Researcher: The target is a peptidase from unclassified Microviridae, possibly one domain of it, and the binder is an 81-residue minibinder.
Target sequence: MYIPKWFTLEELIRTDSTSQENNIPSWDCIVRLMALCRYVLDPIREKYGKPIIVTSGYRSRFLNELVGGVSTSQHRSGLAADLRCDDPKALFDLISESDLPFDQLIYYQKRKFVHVSYSPTYRHSVIIRPD
Starting binder, the first parent sequence: QALKLSKEALRILRKLVRIFDDALEEFVNNPSFSSVGSGSSRVNAFIANLSPEEKKIFFRLYRIMLDPDLFREALRELEEQ

Modelled complex:
């Protein structure tokens, strides 16, 4: 069973927006979070070489609605994580220029974080948002 | 911090690890994956077939998984069997 090198299951399901019992993933979502770590997040952390903080990982339907996420958010399926670090633009550039099997990558310029996801289709979709 | 799992907890952990690894391989090799559909899952089927006593052990193992040090220790105990 894969154990992430740089991330924990706890931080991938943690939330400050509601009590933890409102954000318990299904086991399917835990499997997907482990795939996200193995193929995207751990390689990203190795390449970046500096601390990366998960600010949002798995979101239950309840949590996703509470934080204003779209109903089809990949966070709801355990596919995505929002990342902060000391240089979010450099992190974004590193991922966007990589051969890593990421599905969606979004850089939020004013909010200064990166959203990244994994799916078996790994589309390499790259979006820059001004907010 | 010596984690000492019962024989029953180790039996359930062994099955969970196998089923989790199989579910991971199925996921990453599924070019038709859609996040909008409800997924059928080996792990969900495994959990559904547990007895009430086995479910208590399973939920304790879930809480152990949230702590990577405890989880590494649990996997070490499994390999020592």
């Amino acid at each position: 069973m894969y154990i992430p090198k740089w991330f924990t299951l706890e931080e991938l399901i943690r939330t400050d927006s509601t009590s933890q019992e409102n954000n318990i993933p299904s086991w399917d979502c835990i499997v997907r979070l482990m795939a996200l770590c193995r193929y995207v997040l751990d390689p990203i952390r190795e390449k970046y070489g500096k601390p990366i903080i998960v600010t949002s990982g798995y979101r239950s339907r309840f949590l996703n609605e509470l934080v204003g996420g779209v109903s089809t958010s990949q966070h709801r399926s355990g596919l995505a994580a929002d990342l902060r670090c000391d240089d979010p633009k450099a992190l974004f550039d590193l991922i966007s220029e990589s051969d890593l099997p990421f599905d969606q990558l979004i850089y939020y310029q004013k909010r200064k974080f990166v959203h990244v996801s994994y799916s078996p289709t790994y589309r390499h979709s790259v979006i820059i948002r001004p907010d | 911090q010596a984690l000492k799992l019962s024989k029953e907890a180790l039996r359930i952990l062994r099955k969970l690890v196998r089923i989790f690894d199989d579910a991971l391989e199925e996921f990453v090799n599924n070019p038709s994956f859609s996040s909008v559909g409800s997924g059928s899952s080996r792990v969900n089927a495994f959990i559904a077939n547990l007895s009430p006593e086995e479910k208590k052990i399973f939920f304790r193992l879930y809480r152990i998984m949230l702590d990577p040090d405890l989880f590494r220790e649990a996997l070490r105990e499994l390999e020592e069997q």
Every structure and ranking here is computed; "stronger" and "weaker" reflect predicted interfaces, not measured affinities. The first variant combines P31D in a loop, S41L in helix 2, and F58W and Y62A in helix 3. How does it compare?

Modeller: Predicted binding is weaker, so the parent sequence stays. In the parent, the binder's F58 lies against target W27, Y62 covers target W27 and I30, and S41 hydrogen-bonds to target D28. W58, A62 and L41 all lack steady target contacts. Residue 31 only grazes target T121 either way. The binder's S40 gains hydrogen bonds to D28 and to the backbone of W27 and D28, without rescuing the ranking. Alanine is probably too small to replace tyrosine's coverage at 62, but the four changes are not separated.

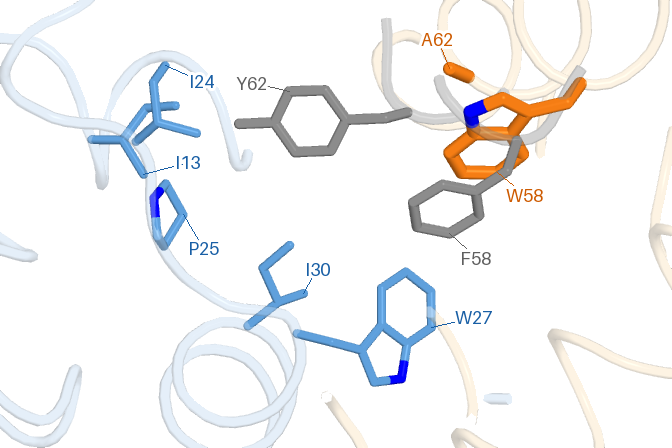
Close-up of Y62A and F58W with target residues I13, I24, P25, W27 and I30; the old side chain is gray, the new one orange and the target's residues blue. Each close-up shows one of several predicted models, with close polar atoms joined by dashes; the description keeps to bonds found in a majority of the models.

Researcher: Next, D21M, L24V and E25K in helix 1, with L66A in helix 3?

Modeller: This variant is expected to be a much weaker binder, and none of its changes is kept. In the parent, the binder's D21 hydrogen-bonds to the backbone of target M1 and also touches that residue. L24 sits against target V31 and A35, L66 meets target L9, and E25 has no steady contact. The model cannot place the variant reliably, so its new contacts can't be read. Methionine's side chain cannot replace aspartate's charged, hydrogen-bonding group, which may contribute.

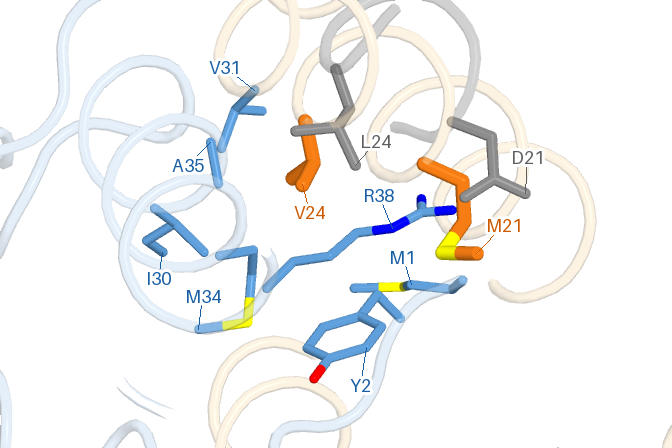
Close-up of L24V and D21M, with the variant laid onto the earlier design's pose and target residues M1, Y2, I30, V31, M34, A35 and R38.

Researcher: What about D21L in helix 1 with I47L in helix 2?

Modeller: Predicted binding is again much weaker, and the parent sequence is unchanged. D21 has the same hydrogen bond to the backbone of target M1, while I47 rests on target W27. Once more the model finds no trustworthy placement, leaving the new contacts unknown. Like methionine, leucine lacks aspartate's charge, so losing that polar partner is a plausible factor. I47L came along too, so the blame can't be assigned to position 21 alone.

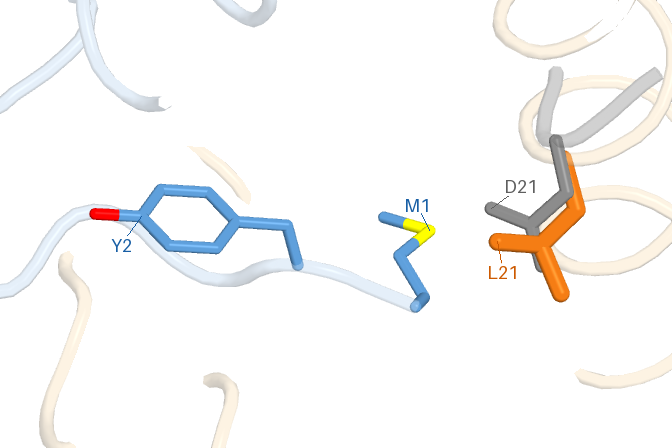
Close-up of D21L with target residues M1 and Y2.

Researcher: Now F20L, A23Y and F27L in helix 1, plus S35A in the following loop?

Modeller: It is expected to be a far weaker binder; all four changes are dropped. The binder's F20 reaches target M1, W27, I30, V31 and M34, whereas L20 loses I30 and M34. Y23 keeps A23's contact with V31 and adds D28. F27 spans target R32, A35, L79, Y118 and P120, but L27 retains only P120. The backbone hydrogen bond from residue 35 to target S77 also disappears. Elsewhere, V28 loses Y118, F33 loses R32 and I47 loses W27. This broad loss of contact may explain the drop, though no single change can be blamed.

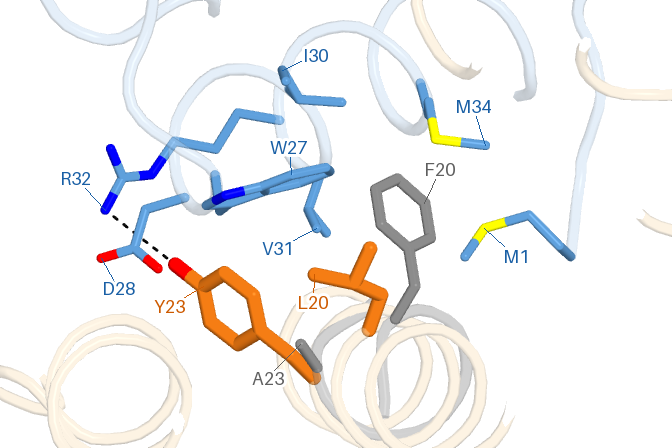
Close-up of F20L and A23Y with target residues M1, W27, D28, I30, V31, R32 and M34.

Researcher: Then S41E in helix 2 and R72V in helix 4?

Modeller: Predicted binding is much weaker, and the parent sequence carries on. S41's hydrogen bond to target D28 is gone in E41, and V72 makes only slight contact with target I3, which R72 had covered. The binder's Y62 gains contact with I24 and a hydrogen bond to the backbone of P25, and S40 bonds to D28. Against that, V28 loses Y118, F33 loses P120 and S35 loses its backbone bond to S77. Glutamate and target D28 are both negatively charged, so repulsion is a possible reason, not an isolated one.

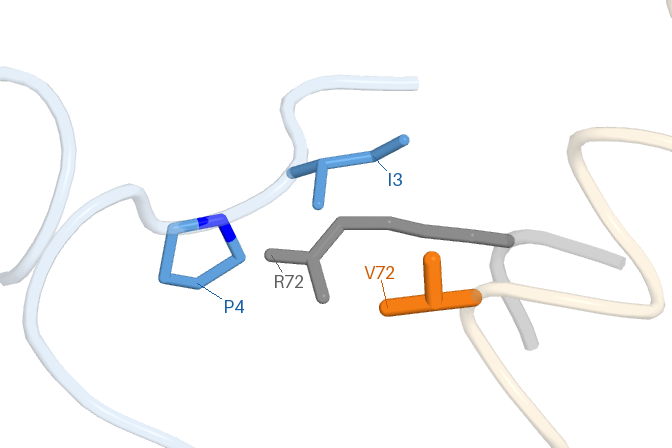
Close-up of R72V with target residues I3 and P4.

Researcher: How does L24F in helix 1 with V43M in helix 2 do?

Modeller: Predicted binding is stronger, and both changes enter the parent sequence. L24 touched target V31 and A35; F24 keeps both and adds M34, R38 and Y39. M43 stays against W27, as V43 did. The binder's R72 gains a hydrogen bond to the backbone of P4, while S35 loses its backbone bond to S77. Phenylalanine's larger nonpolar side chain probably helps by covering more of the target, although V43M may contribute.

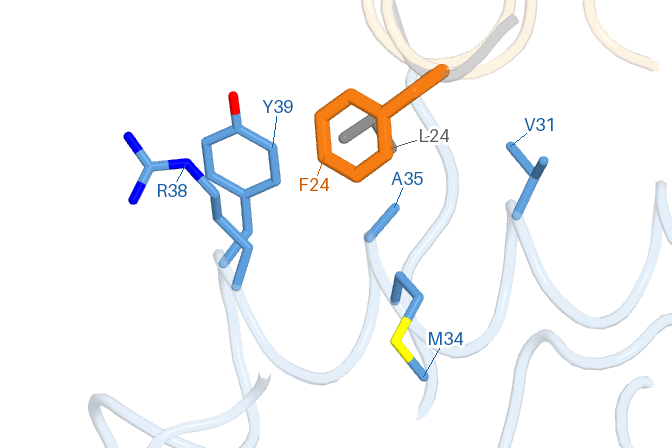
Close-up of L24F with target residues V31, M34, A35, R38 and Y39.

Researcher: On that new parent, try F27L in helix 1, F33Y in the loop, S41P in helix 2 and L66F in helix 3?

Modeller: This one is expected to be a far weaker binder, so the parent sequence holds. The whole pose shifts. L27 is left with target V31 and R32, losing most of F27's contacts. Y33 keeps R32, L79 and P120, and adds Y118 and a backbone hydrogen bond to R32. Residue 41 has no steady contact before or after. F66 keeps L9 but exchanges E10 for a wide set including P4, T8, I30 and M34. Meanwhile, L16 and F20 lose W27, and F20 also loses I30. With contacts both gained and lost, the contact list does not fully explain so large a drop.

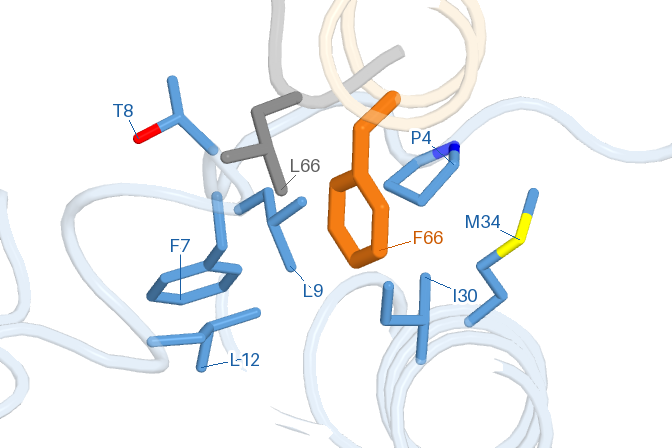
Close-up of L66F, with the old binder laid onto the new pose and target residues P4, F7, T8, L9, L12, I30 and M34.

Researcher: And F27L again, this time with only F58H in helix 3?

Modeller: Predicted binding is about the same, which is not enough to replace the parent. F27 touches target R32, A35, L79, Y118 and P120; L27 keeps only R32. At 58, contact between phenylalanine and target W27 gives way to a hydrogen bond from histidine to W27. Histidine is aromatic but can also hydrogen-bond, so it may offset some of the loss at 27. The pair doesn't show what either change does alone.

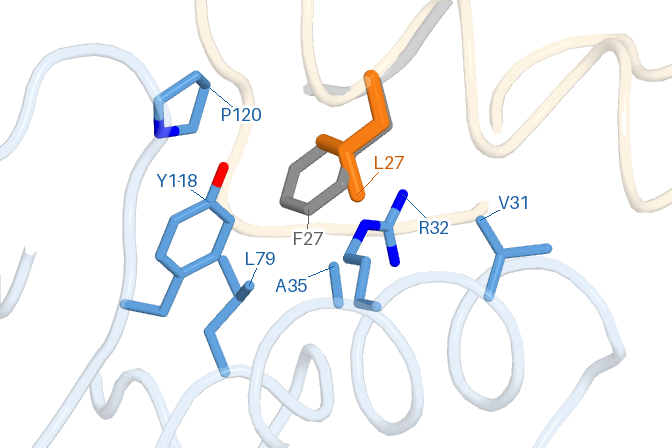
Close-up of F27L with target residues V31, R32, A35, L79, Y118 and P120.

Researcher: Next, V28T in helix 1 with G39F in helix 2?

Modeller: Predicted binding is weaker, and neither change is adopted. T28 keeps V28's contact with target Y39 but loses Y118. F39 rests on target D28 and makes a backbone hydrogen bond to it, where G39 had only slight contact. P31 gains T121, and S40 gains hydrogen bonds to D28 and its backbone. However, the binder's L16 and F20 both lose W27, and F20 loses I30. Phenylalanine is far bulkier than glycine, so crowding at 39 may be disturbing those neighbours.

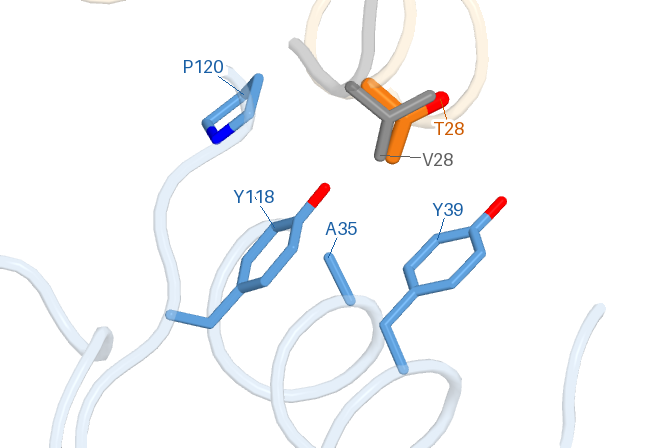
Close-up of V28T with target residues A35, Y39, Y118 and P120.

Researcher: What if helix 1 takes L16F and F24M?

Modeller: No real change in predicted binding, so the parent sequence remains. F16 keeps target W27 and adds M1, although the binder's M65 loses M1. M24 still covers V31, M34 and A35 but gives up F24's contacts with R38 and Y39. Methionine is also large and nonpolar, which may be why it serves nearly as well here, unless L16F is compensating.

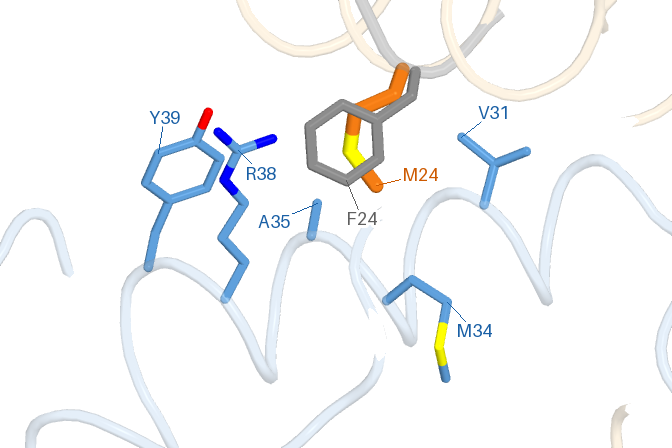
Close-up of F24M with target residues V31, M34, A35, R38 and Y39.

Researcher: Now F20Y in helix 1 and S38A at the start of helix 2?

Modeller: It is expected to be a much weaker binder, and the parent is kept. Y20 holds on to target M1, I30, V31 and M34 but loses W27. A38 cannot make S38's hydrogen bond to R32, and the binder's F33 loses R32, L79 and P120. Tyrosine adds a polar hydroxyl to a mostly nonpolar patch, a possible cost, but the damage around 38 and 33 is just as visible.

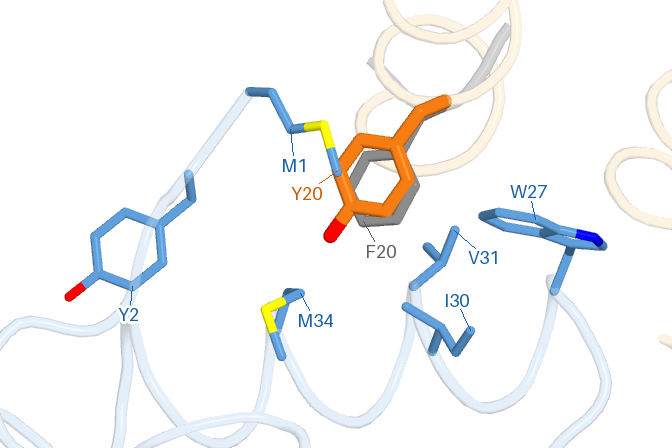
Close-up of F20Y with target residues M1, Y2, W27, I30, V31 and M34.

Researcher: Does F20Y fare differently alongside L75F in helix 4?

Modeller: No: predicted binding is again much weaker, and the parent sequence stands. Y20 keeps target M1, V31 and M34 but loses W27 and I30. F75 touches I3 just as L75 did, so its contacts offer no explanation. The same polar hydroxyl at 20 is a reasonable suspect, with tyrosine now present in two poor variants that have different partners.

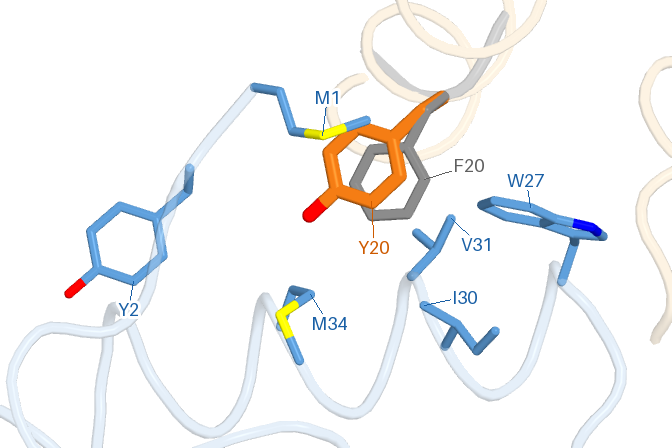
Close-up of F20Y with target residues M1, Y2, W27, I30, V31 and M34.

Researcher: Then F33V in the loop and S41K in helix 2?

Modeller: Predicted binding is essentially level, so neither change is carried forward. V33 loses all of F33's contacts with target R32, L79 and P120, and residue 41 has no steady contact in either version. Nearby, P31 gains P120, G39 makes a backbone hydrogen bond to D28, and S40 bonds to the backbone of W27. Those gains may balance the loss of the larger aromatic side chain.

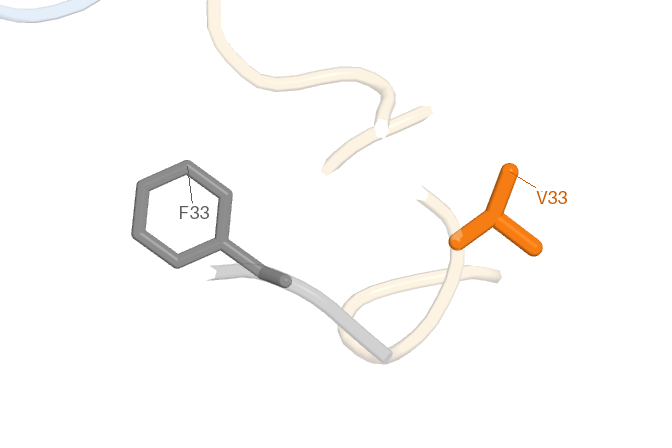
Close-up of F33V, with the old binder laid onto the new pose and no target residue close enough to be drawn.

Researcher: How about F20L in helix 1 with Y62K in helix 3?

Modeller: Predicted binding is stronger, and L20 and K62 join the parent sequence. L20 keeps target M1 and W27 but gives up I30, V31 and M34. K62 still lies against W27 and I30, and adds a hydrogen bond to the backbone of P25. L66 gains I13 and a backbone-to-backbone bond with E10, and S35 bonds to S77; R72 loses I3 and its bond to P4. Lysine combines a long nonpolar stretch with a charged end, which probably suits this mixed spot, though the two changes are untested apart.

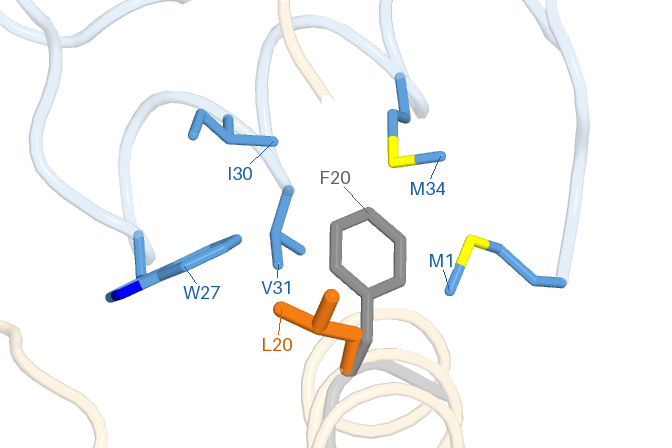
Close-up of F20L with target residues M1, W27, I30, V31 and M34.

Researcher: From there, M65L and L66V, both in helix 3?

Modeller: This variant is expected to be a far weaker binder; the parent keeps M65 and L66. L65 stays on target W27. V66, however, loses L9, I13, P25 and I30, keeping only the backbone-to-backbone bond with E10. The binder's V17 also loses M1. Valine is smaller than leucine, so it probably cannot fill the same nonpolar area, although M65L may share the blame.

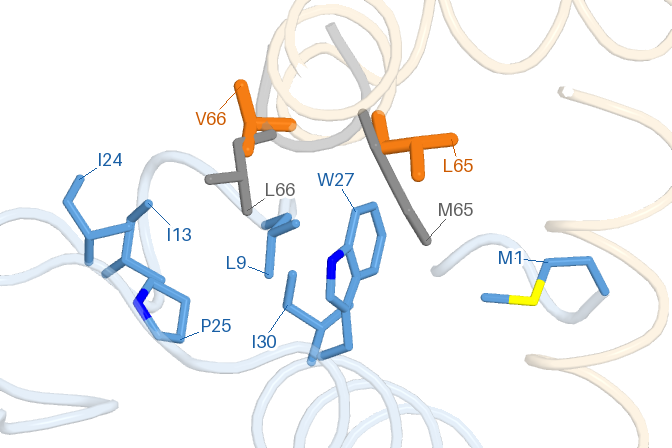
Close-up of L66V and M65L with target residues M1, L9, I13, I24, P25, W27 and I30.

Researcher: Next, V28T in helix 1, S40N in helix 2, L66Y in helix 3 and P68N in helix 4?

Modeller: Predicted binding is stronger, and all four changes are carried forward. N40 keeps its own backbone bond to target D28, while its side chain hydrogen-bonds to S26, D28 and the backbone of W27 and D28. N68 swaps T8 for I3 and bonds to the backbone of P4 and F7. Y66 holds L9, E10 and I13 but loses P25 and I30; T28 keeps Y39 but not Y118. Asparagine's polar side chain probably helps by meeting exposed polar groups, but the four changes share the credit.

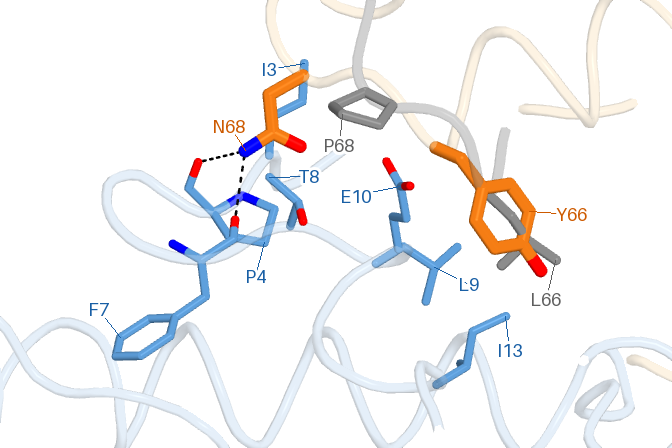
Close-up of L66Y and P68N with target residues I3, P4, F7, T8, L9, E10 and I13.

Researcher: With those in place, V36P in the loop and I47R in helix 2?

Modeller: Predicted binding is weaker, so the parent sequence is unchanged. P36 gains a backbone hydrogen bond to target R32 and contact with S77, while residue 47 makes only slight contact with W27 either way. K62 regains its bond to the backbone of P25. Yet N40 loses its hydrogen bonds to S26 and to the backbone of W27 and D28. Losing that polar network is a likely reason, whichever change disturbs it.

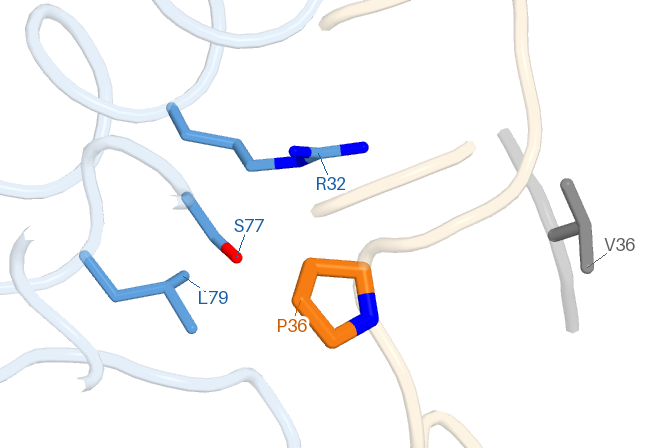
Close-up of V36P, with the old binder laid onto the new pose and target residues R32, S77 and L79.

Researcher: Finally, G39F in helix 2 with E73Q in helix 4?

Modeller: It is expected to be a weaker binder, and neither change is kept. F39 lies against target W27, D28 and V31 but loses G39's backbone hydrogen bond to D28. N40 loses its bonds to S26 and the backbone of W27, and F33 loses P120. Small gains appear at F24, P31 and V36. Residue 73 has no steady contact before or after. Phenylalanine's bulk probably disturbs the polar contacts beside it.

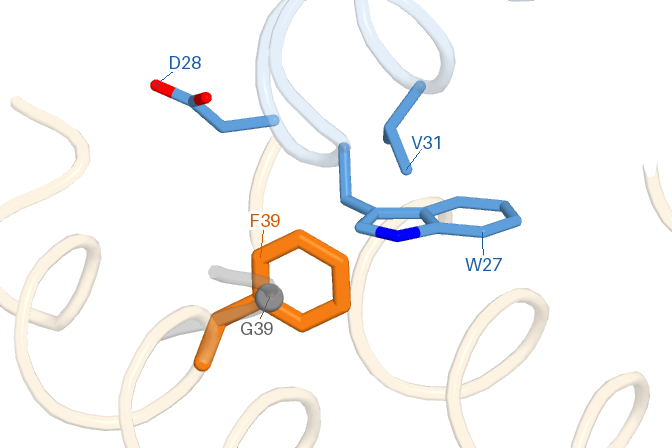
Close-up of G39F with target residues W27, D28 and V31.

Researcher: Which sequence is best overall, then?

Modeller: The parent sequence carrying F20L, L24F, V28T, S40N, V43M, Y62K, L66Y and P68N. It is expected to be a far stronger binder than the starting design, though whether it binds in reality is unknown.
Final binder: QALKLSKEALRILRKLVRILDDAFEEFTNNPSFSSVGSGNSRMNAFIANLSPEEKKIFFRLKRIMYDNDLFREALRELEEQ

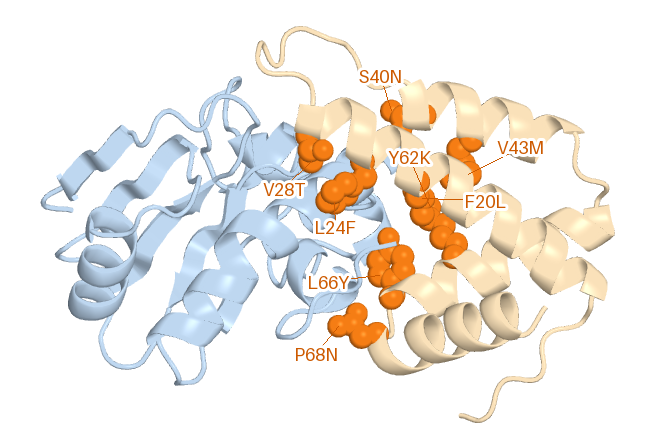
The whole final complex, with the target pale blue, the binder pale orange and the side chains that differ from the start shown as orange spheres.

Researcher: What does this target want from a binder?

Modeller: The predictions favor a nonpolar helix 1 over target M1, W27, V31 and the stretch from M34 to Y39. Position 24 wants a large nonpolar side chain: phenylalanine is in the best design, and methionine ranks level in its one pairing. Position 20 accepts leucine or phenylalanine, while tyrosine is best avoided. Keep D21 for the backbone of M1; both variants replacing it do badly, though never alone. F27 gives broad contact, but leucine there gives mixed results.

Around target S26 to D28, the predictions favor glycine at 39 and asparagine at 40. Phenylalanine at 39 appears in two weaker variants. At 41, glutamate, leucine and proline all occur in losing combinations, while lysine appears in a level one, so serine is the cautious choice.

Helix 3 needs side chains that cover W27: methionine at 65, phenylalanine at 58, and lysine or tyrosine rather than alanine at 62. Position 66 favors tyrosine or leucine over the smaller valine and alanine; phenylalanine also appears in a losing mixture. In helix 4, asparagine at 68 can reach the backbone of P4 and F7, while R72 and L75 cover I3.

The broad lesson is to match size and polarity together: fill the nonpolar patches, and place hydrogen-bonding side chains where the target offers polar partners. Most changes were tested in groups, so these are preferences to test one at a time, not settled rules.